# A minibinder against a Kocuria DUF2171 protein

Our starting design is a helical minibinder of 91 residues, set against a DUF2171 domain-containing protein from Kocuria.

Target: MSGYTPGERREHHRTLHTAREVTADHTGHLVSVATTDRTSRGFLQAVATDGDFVRLDLQVRDGRVLPVWVQQDTAVLVHRTRQQDNRKDRT

Starting design: EDDFDLFEELLFRYTRAFNYVKSYLSEEDKKEIMSYFFRKVKNSDDEREGAKLVFAFFKNLLKKVPNNPEALKYVRRKLGEFLRIVRRRLR

Co-folded model of the target and the binder:
Amino acid sequence: MSGYTPGERREHHRTLHTAREVTADHTGHLVSVATTDRTSRGFLQAVATDGDFVRLDLQVRDGRVLPVWVQQDTAVLVHRTRQQDNRKDRT
Amino acid sequence: EDDFDLFEELLFRYTRAFNYVKSYLSEEDKKEIMSYFFRKVKNSDDEREGAKLVFAFFKNLLKKVPNNPEALKYVRRKLGEFLRIVRRRLR
């Protein structure tokens, strides 16, 4: 038996998008995406579109923000998990 | 948490296969595959149903990949990896 609790409904703790469908409303959320040869995960800081490609700027554990370029139809998982640092310095 | 859950791991195996073979597909086939993908994934919310769903994605992809040895070999390899993971994790 895995760690899954029977009877507890998952509240869709993640939603699936194309990269094209990722918007500024998703910033601060944990994002998972696969490229051809790796999987990247981080808190979305920015998204930009350039032709058929989307750049997802993901903040990784050490705090660096790394660009991940994917095709616009690439599957992107947006998790409910939010980055808490967005709340520290709002003034 | 650094661990991807089972659904993410399986989904990203499919995503890599699709991204690899996109250049062998017509625009109509790509559109149909993506439409099917996003229509169906909205209904997946547990690991076993997710695995069945990703398996359906692989079957649908294989139906549309042309009879090109390199494209078929790649998709079948990723499907084999998918099946091995399912056998280990969802027995």

The binder's first helix lies across the target's strands, with F12 against target S32, V33, A34, T39 and L77. Its second helix reaches target L16, T18 and A75. Every structure and binding effect here comes from computation, not experiment.

Substitutions are always in the binder. Each mutant is built on, and compared with, the best design so far, which we call the template.

## 1. E8H/F37Y

Binder E8 hydrogen-bonds to target S32 and H79 and touches L77, while F37 rests on target L16 and A75. The pair is disfavored by the calculation. No reliable binding mode emerges, so we cannot tell whether the ring at 8 or the hydroxyl at 37 is responsible.

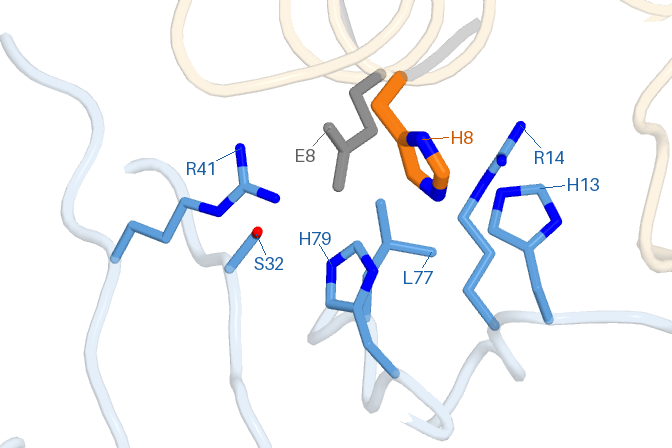
E8H overlaid on the template's pose near target S32, L77 and H79, with the old side chain gray, the new one orange and target residues blue. Throughout, dashed lines are the polar contacts of just the one model drawn; a bond that most other predictions lack is treated as absent in the text.

## 2. F12M/F38L

Binder F12 covers the patch around target A34, and F38 lies against target L16, H17 and T18. The calculation sees little difference. M12 keeps the patch except for A34, and L38 holds only L16. Smaller hydrophobic residues seem adequate, though contacts also change at the binder's N-terminus. We keep the template.

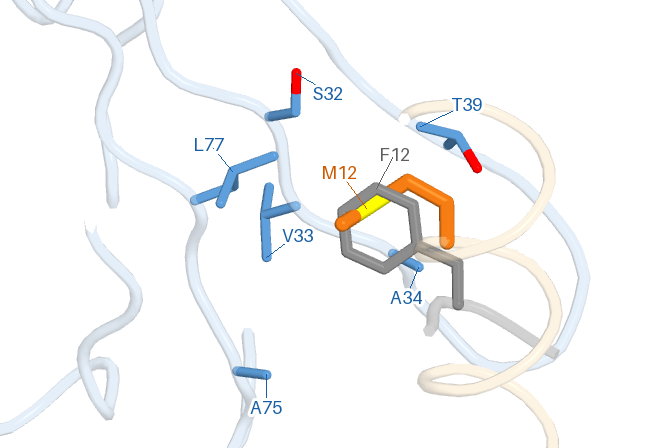
F12M with target S32, V33, A34, T39 and L77.

## 3. M34L

Binder M34, in helix 2, leans on target D73. Leucine is computed to be about neutral and is not kept. It only grazes D73, suggesting that this contact between a greasy side chain and an acid contributes little.

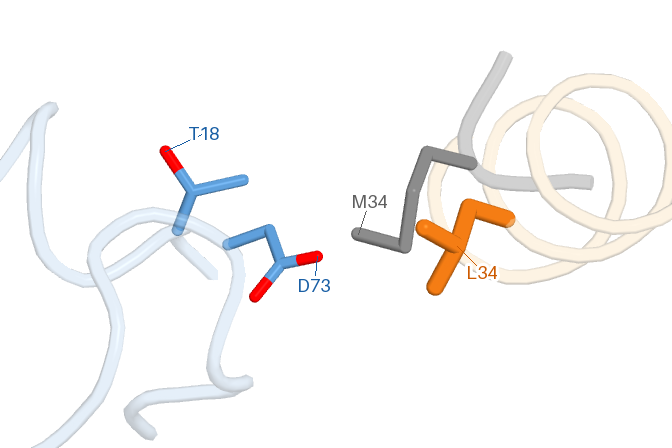
M34L beside target T18 and D73.

## 4. F38Y/V41F

Binder F38 meets target L16, H17 and T18, and loop residue V41 also touches L16. This mutant comes out level with the template, which stays. Both new rings keep the old partners, while binder M34 loses target D73. The extra bulk apparently finds nothing new to grip.

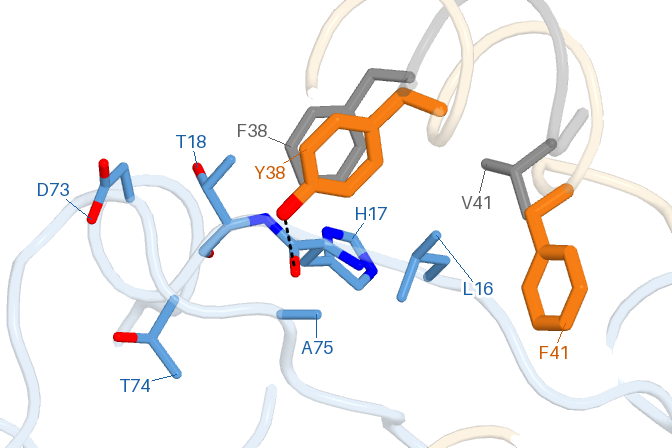
F38Y/V41F with target L16, H17 and T18.

## 5. F7E

Binder F7, early in helix 1, rests against target R14. Glutamate is strongly favored by the calculation and gives us a new template.

E7 forms a salt bridge with R14, and the binder shifts. Its T15 and F18 gain target A75 and its E8 settles against target H79, while its D3 and F4 release target R41. An acid probably suits this basic neighborhood better than a ring, although the repositioning may supply part of the gain.

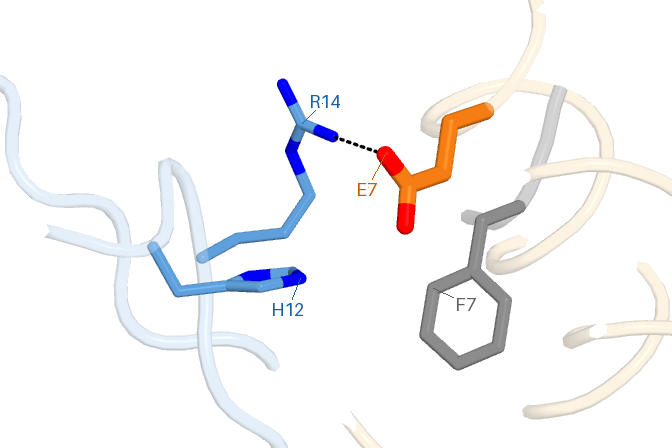
F7E near target H12 and R14.

## 6. Y14F/T15A

In helix 1, binder Y14 touches target L16, and T15 touches target A34 and A75. Together the substitutions are computed to be favorable, and both carry forward.

F14 keeps L16, while A15 only brushes target L16, A75 and L77. Binder M34 gains target A75, and binder E8 loses a salt bridge to target R41. Removing hydroxyls may suit this nonpolar surface, but we cannot credit either substitution alone.

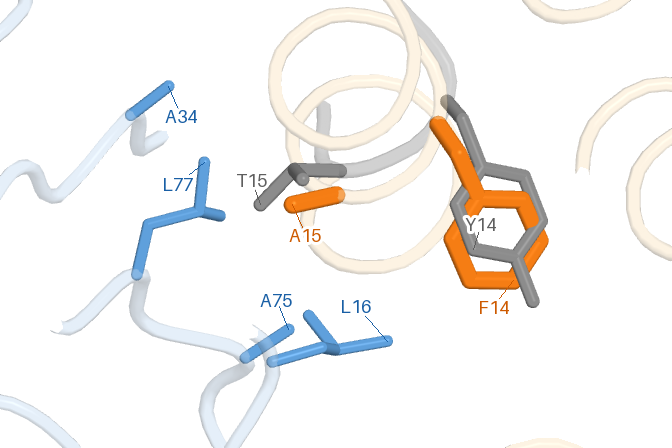
Y14F/T15A with target L16, A34, A75 and L77.

## 7. E8N

Binder E8 now lies against target H79, hydrogen-bonding to it and to the backbone of R80. Asparagine leaves the computed result essentially unchanged, so E8 stays. N8 retains H79 but loses the backbone bond, suggesting that neither that bond nor the charge is essential.

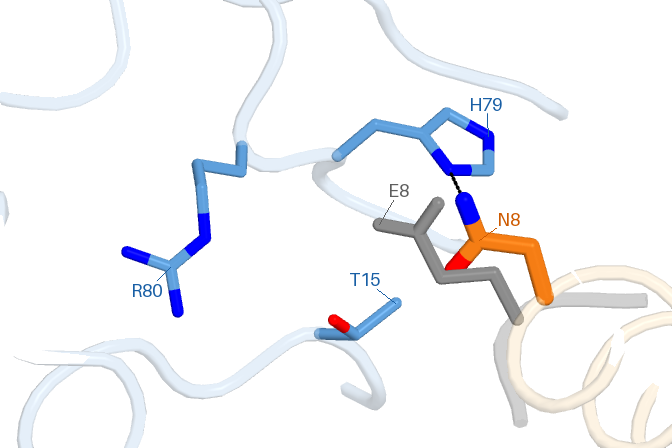
E8N beside target H79 and R80.

## 8. K30N/F38M

In helix 2, binder K30 forms a salt bridge with target D73, and F38 now only skims target R14. The calculation strongly disfavors this mutant.

The binder shifts, N30 hardly reaches D73, and M38 meets target L16. The lost salt bridge is a plausible cause, since position 38 accepted other residues earlier, but that was in a different pose and neither substitution is isolated.

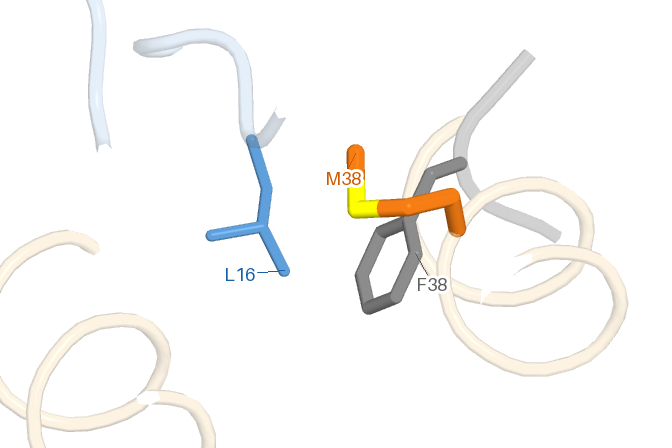
F38M next to target L16.

## 9. N19S/N43R

Binder N19, in helix 1, hydrogen-bonds to the backbone of target A34 and A75 and nestles against T74 and A75. Loop residue N43 just brushes target R10. The combination is computed to be highly unfavorable.

The model cannot place the binder with confidence. Serine may be too short to bridge those backbone groups, though an arginine near target R10 could also hurt.

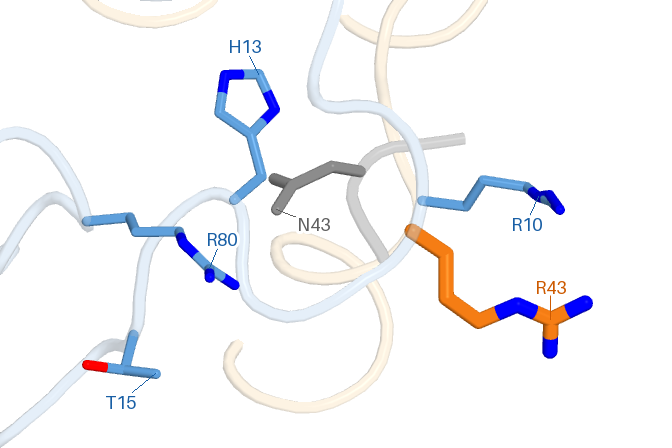
N43R near target R10, H13, T15 and R80.

## 10. R16F/N19Y

Binder R16 lies on target A34 and hydrogen-bonds to T39, a helical turn from N19 and its backbone bonds. These substitutions are heavily disfavored by the calculation, and the docking becomes uncertain. The rings probably cannot reproduce the polar contacts, and they may crowd the strands.

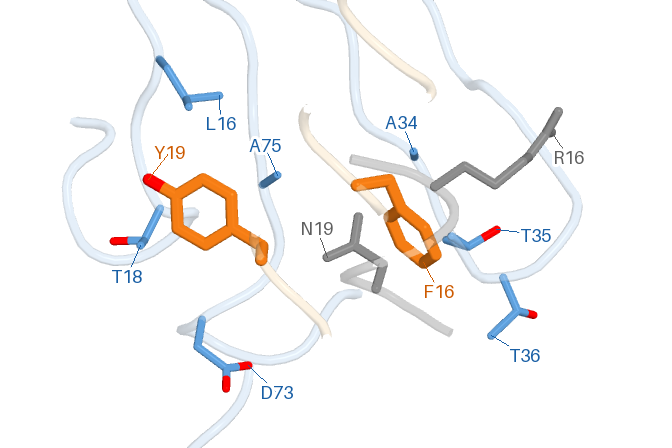
R16F/N19Y with target A34, T35, T36 and A75.

## 11. F18E

Binder F18, in helix 1, rests on target A75. Glutamate here is computed to be very unfavorable, leaving no dependable pose. It likely removes useful hydrophobic packing and brings a negative charge near target D73.

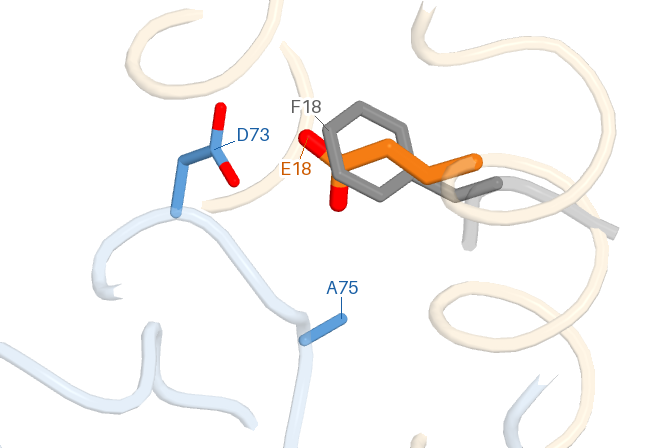
F18E overlaid on the template's pose beside target D73 and A75.

## 12. E1S/D3N

Binder E1 and D3, in the N-terminal loop, have no lasting contact with the target. The calculation favors this mutant, and it becomes the template. S1 and N3 make no lasting contact either. The tail is less negative, but the contacts do not explain the gain.

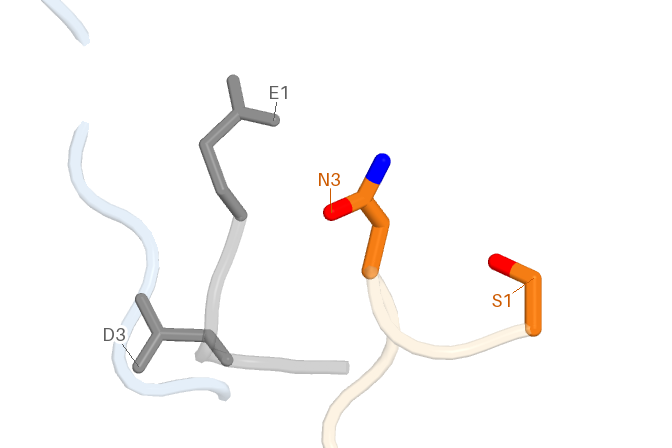
E1S/D3N, with the old binder overlaid on the new pose and no target residue close enough to draw.

## 13. F12V/N19L

Binder F12 covers target S32, A34, T39 and L77, while N19 bonds to the target's backbone. The result is computed to be strongly unfavorable, with no trustworthy placement. Leucine has asparagine's rough shape but no side-chain hydrogen bonds, and valine may cover too little of the patch. Either could be responsible.

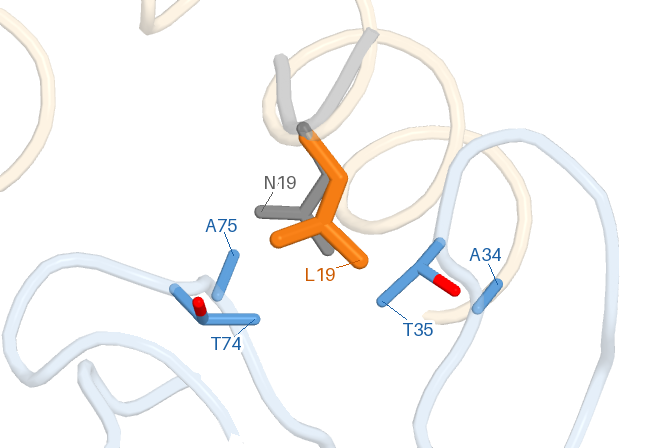
N19L overlaid on the template's pose near target A34, T74 and A75.

## 14. N43K

In this template, binder N43 touches target H12. Lysine is neither favored nor disfavored by the calculation, so N43 remains. K43 finds no stable partner, suggesting that the H12 contact is dispensable.

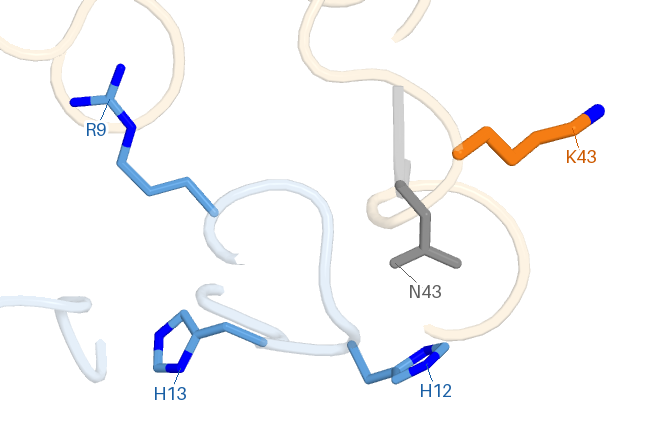
N43K near target R9, H12 and H13.

## 15. K42R/G50V

Neither binder K42, in a loop, nor G50, in helix 3, holds on to the target. The pair is computed to be unfavorable.

In a shifted pose, R42 hydrogen-bonds to the backbone of target L16 and forms a salt bridge with E21, while V50 stays clear. Binder F38 and V41 gain contacts too, but binder D5 and E8 lose target R80, and binder F18 loses target A75. The new contacts apparently fail to repay those losses.

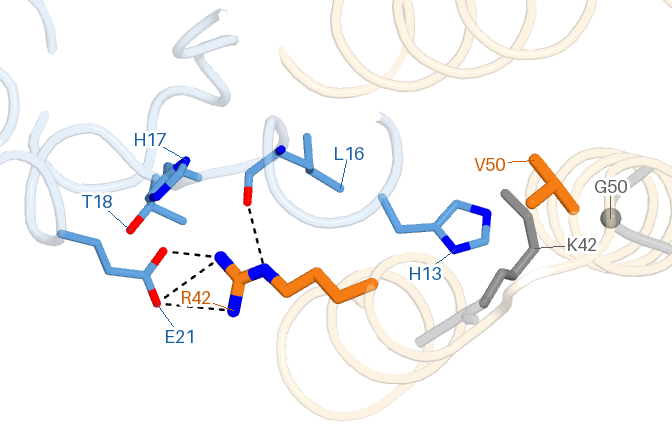
K42R/G50V near target L16 and E21, with the old binder overlaid on the new pose.

## 16. K42R/E81K

Binder K42 again starts without a steady partner, as does E81 in helix 4. This pairing is strongly disfavored by the calculation. R42 merely grazes target E11 and K81 stays off the target, so the contacts offer no explanation. Both K42R mutants fare worse, but neither isolates it.

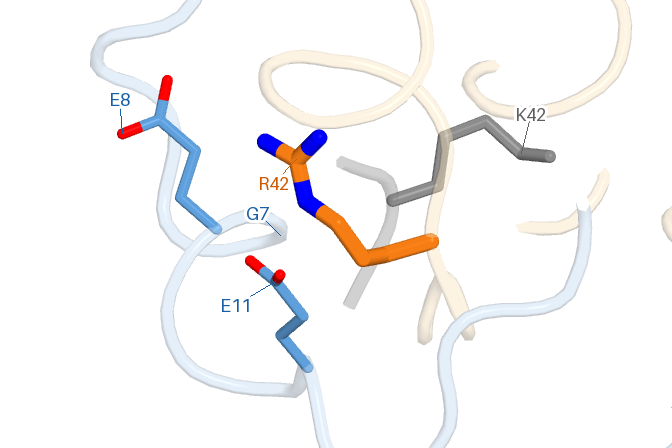
K42R near target G7, E8 and E11, with the old binder overlaid on the new pose.

## 17. N19Q/N68D

Binder N19 links the backbone of target A34 and A75, while loop residue N68 has no regular target contact. The mutant is computed to be very unfavorable, and its pose is unresolved. Glutamine keeps the amide but may reach too far for the same bonds, although we cannot exclude an effect of N68D.

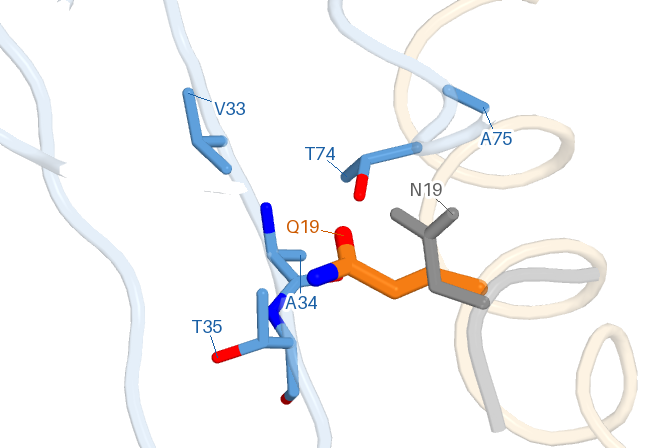
N19Q overlaid on the template's pose near target A34, T74 and A75.

## What this target wants

The best design is mutant 12, carrying E1S/D3N/F7E/Y14F/T15A. It is strongly favored over the start by the calculation, and its interface is predicted with confidence.

Final design: SDNFDLEEELLFRFARAFNYVKSYLSEEDKKEIMSYFFRKVKNSDDEREGAKLVFAFFKNLLKKVPNNPEALKYVRRKLGEFLRIVRRRLR

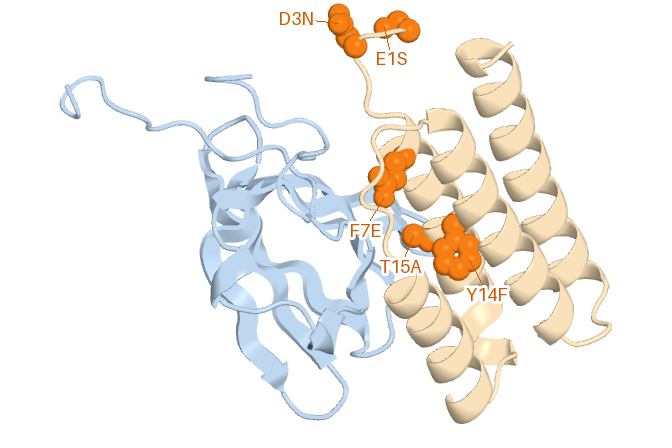
The final complex, with the target pale blue, the binder pale orange and side chains that differ from the start as orange spheres.

The predictions favor a hydrophobic center. Binder F12 covers target A34 and L77, F18 covers target A75, and L11, F14, M34 and F37 gather around target L16. Phenylalanine at 14 with alanine at 15 is favored as a pair, and sizeable nonpolar residues seem to suit 12 and 18.

Around that center, the predictions favor matched polar groups. An acid at binder position 7 gives the largest computed gain and, with D5, ends up paired with target R80. Position 8 accepts glutamate or asparagine against target H79. Binder R16 bonds to target T39, and K22 and K30 pair with target D73. Asparagine looks best at 19, where it reaches the target's backbone: every replacement fares far worse, though always alongside another substitution.

The calculations argue against an acid at binder position 18 and, less conclusively, against replacing N19 or K30 or putting arginine at 42. They also caution us against judging by new contacts alone, since a mutant can gain a salt bridge and still be disfavored.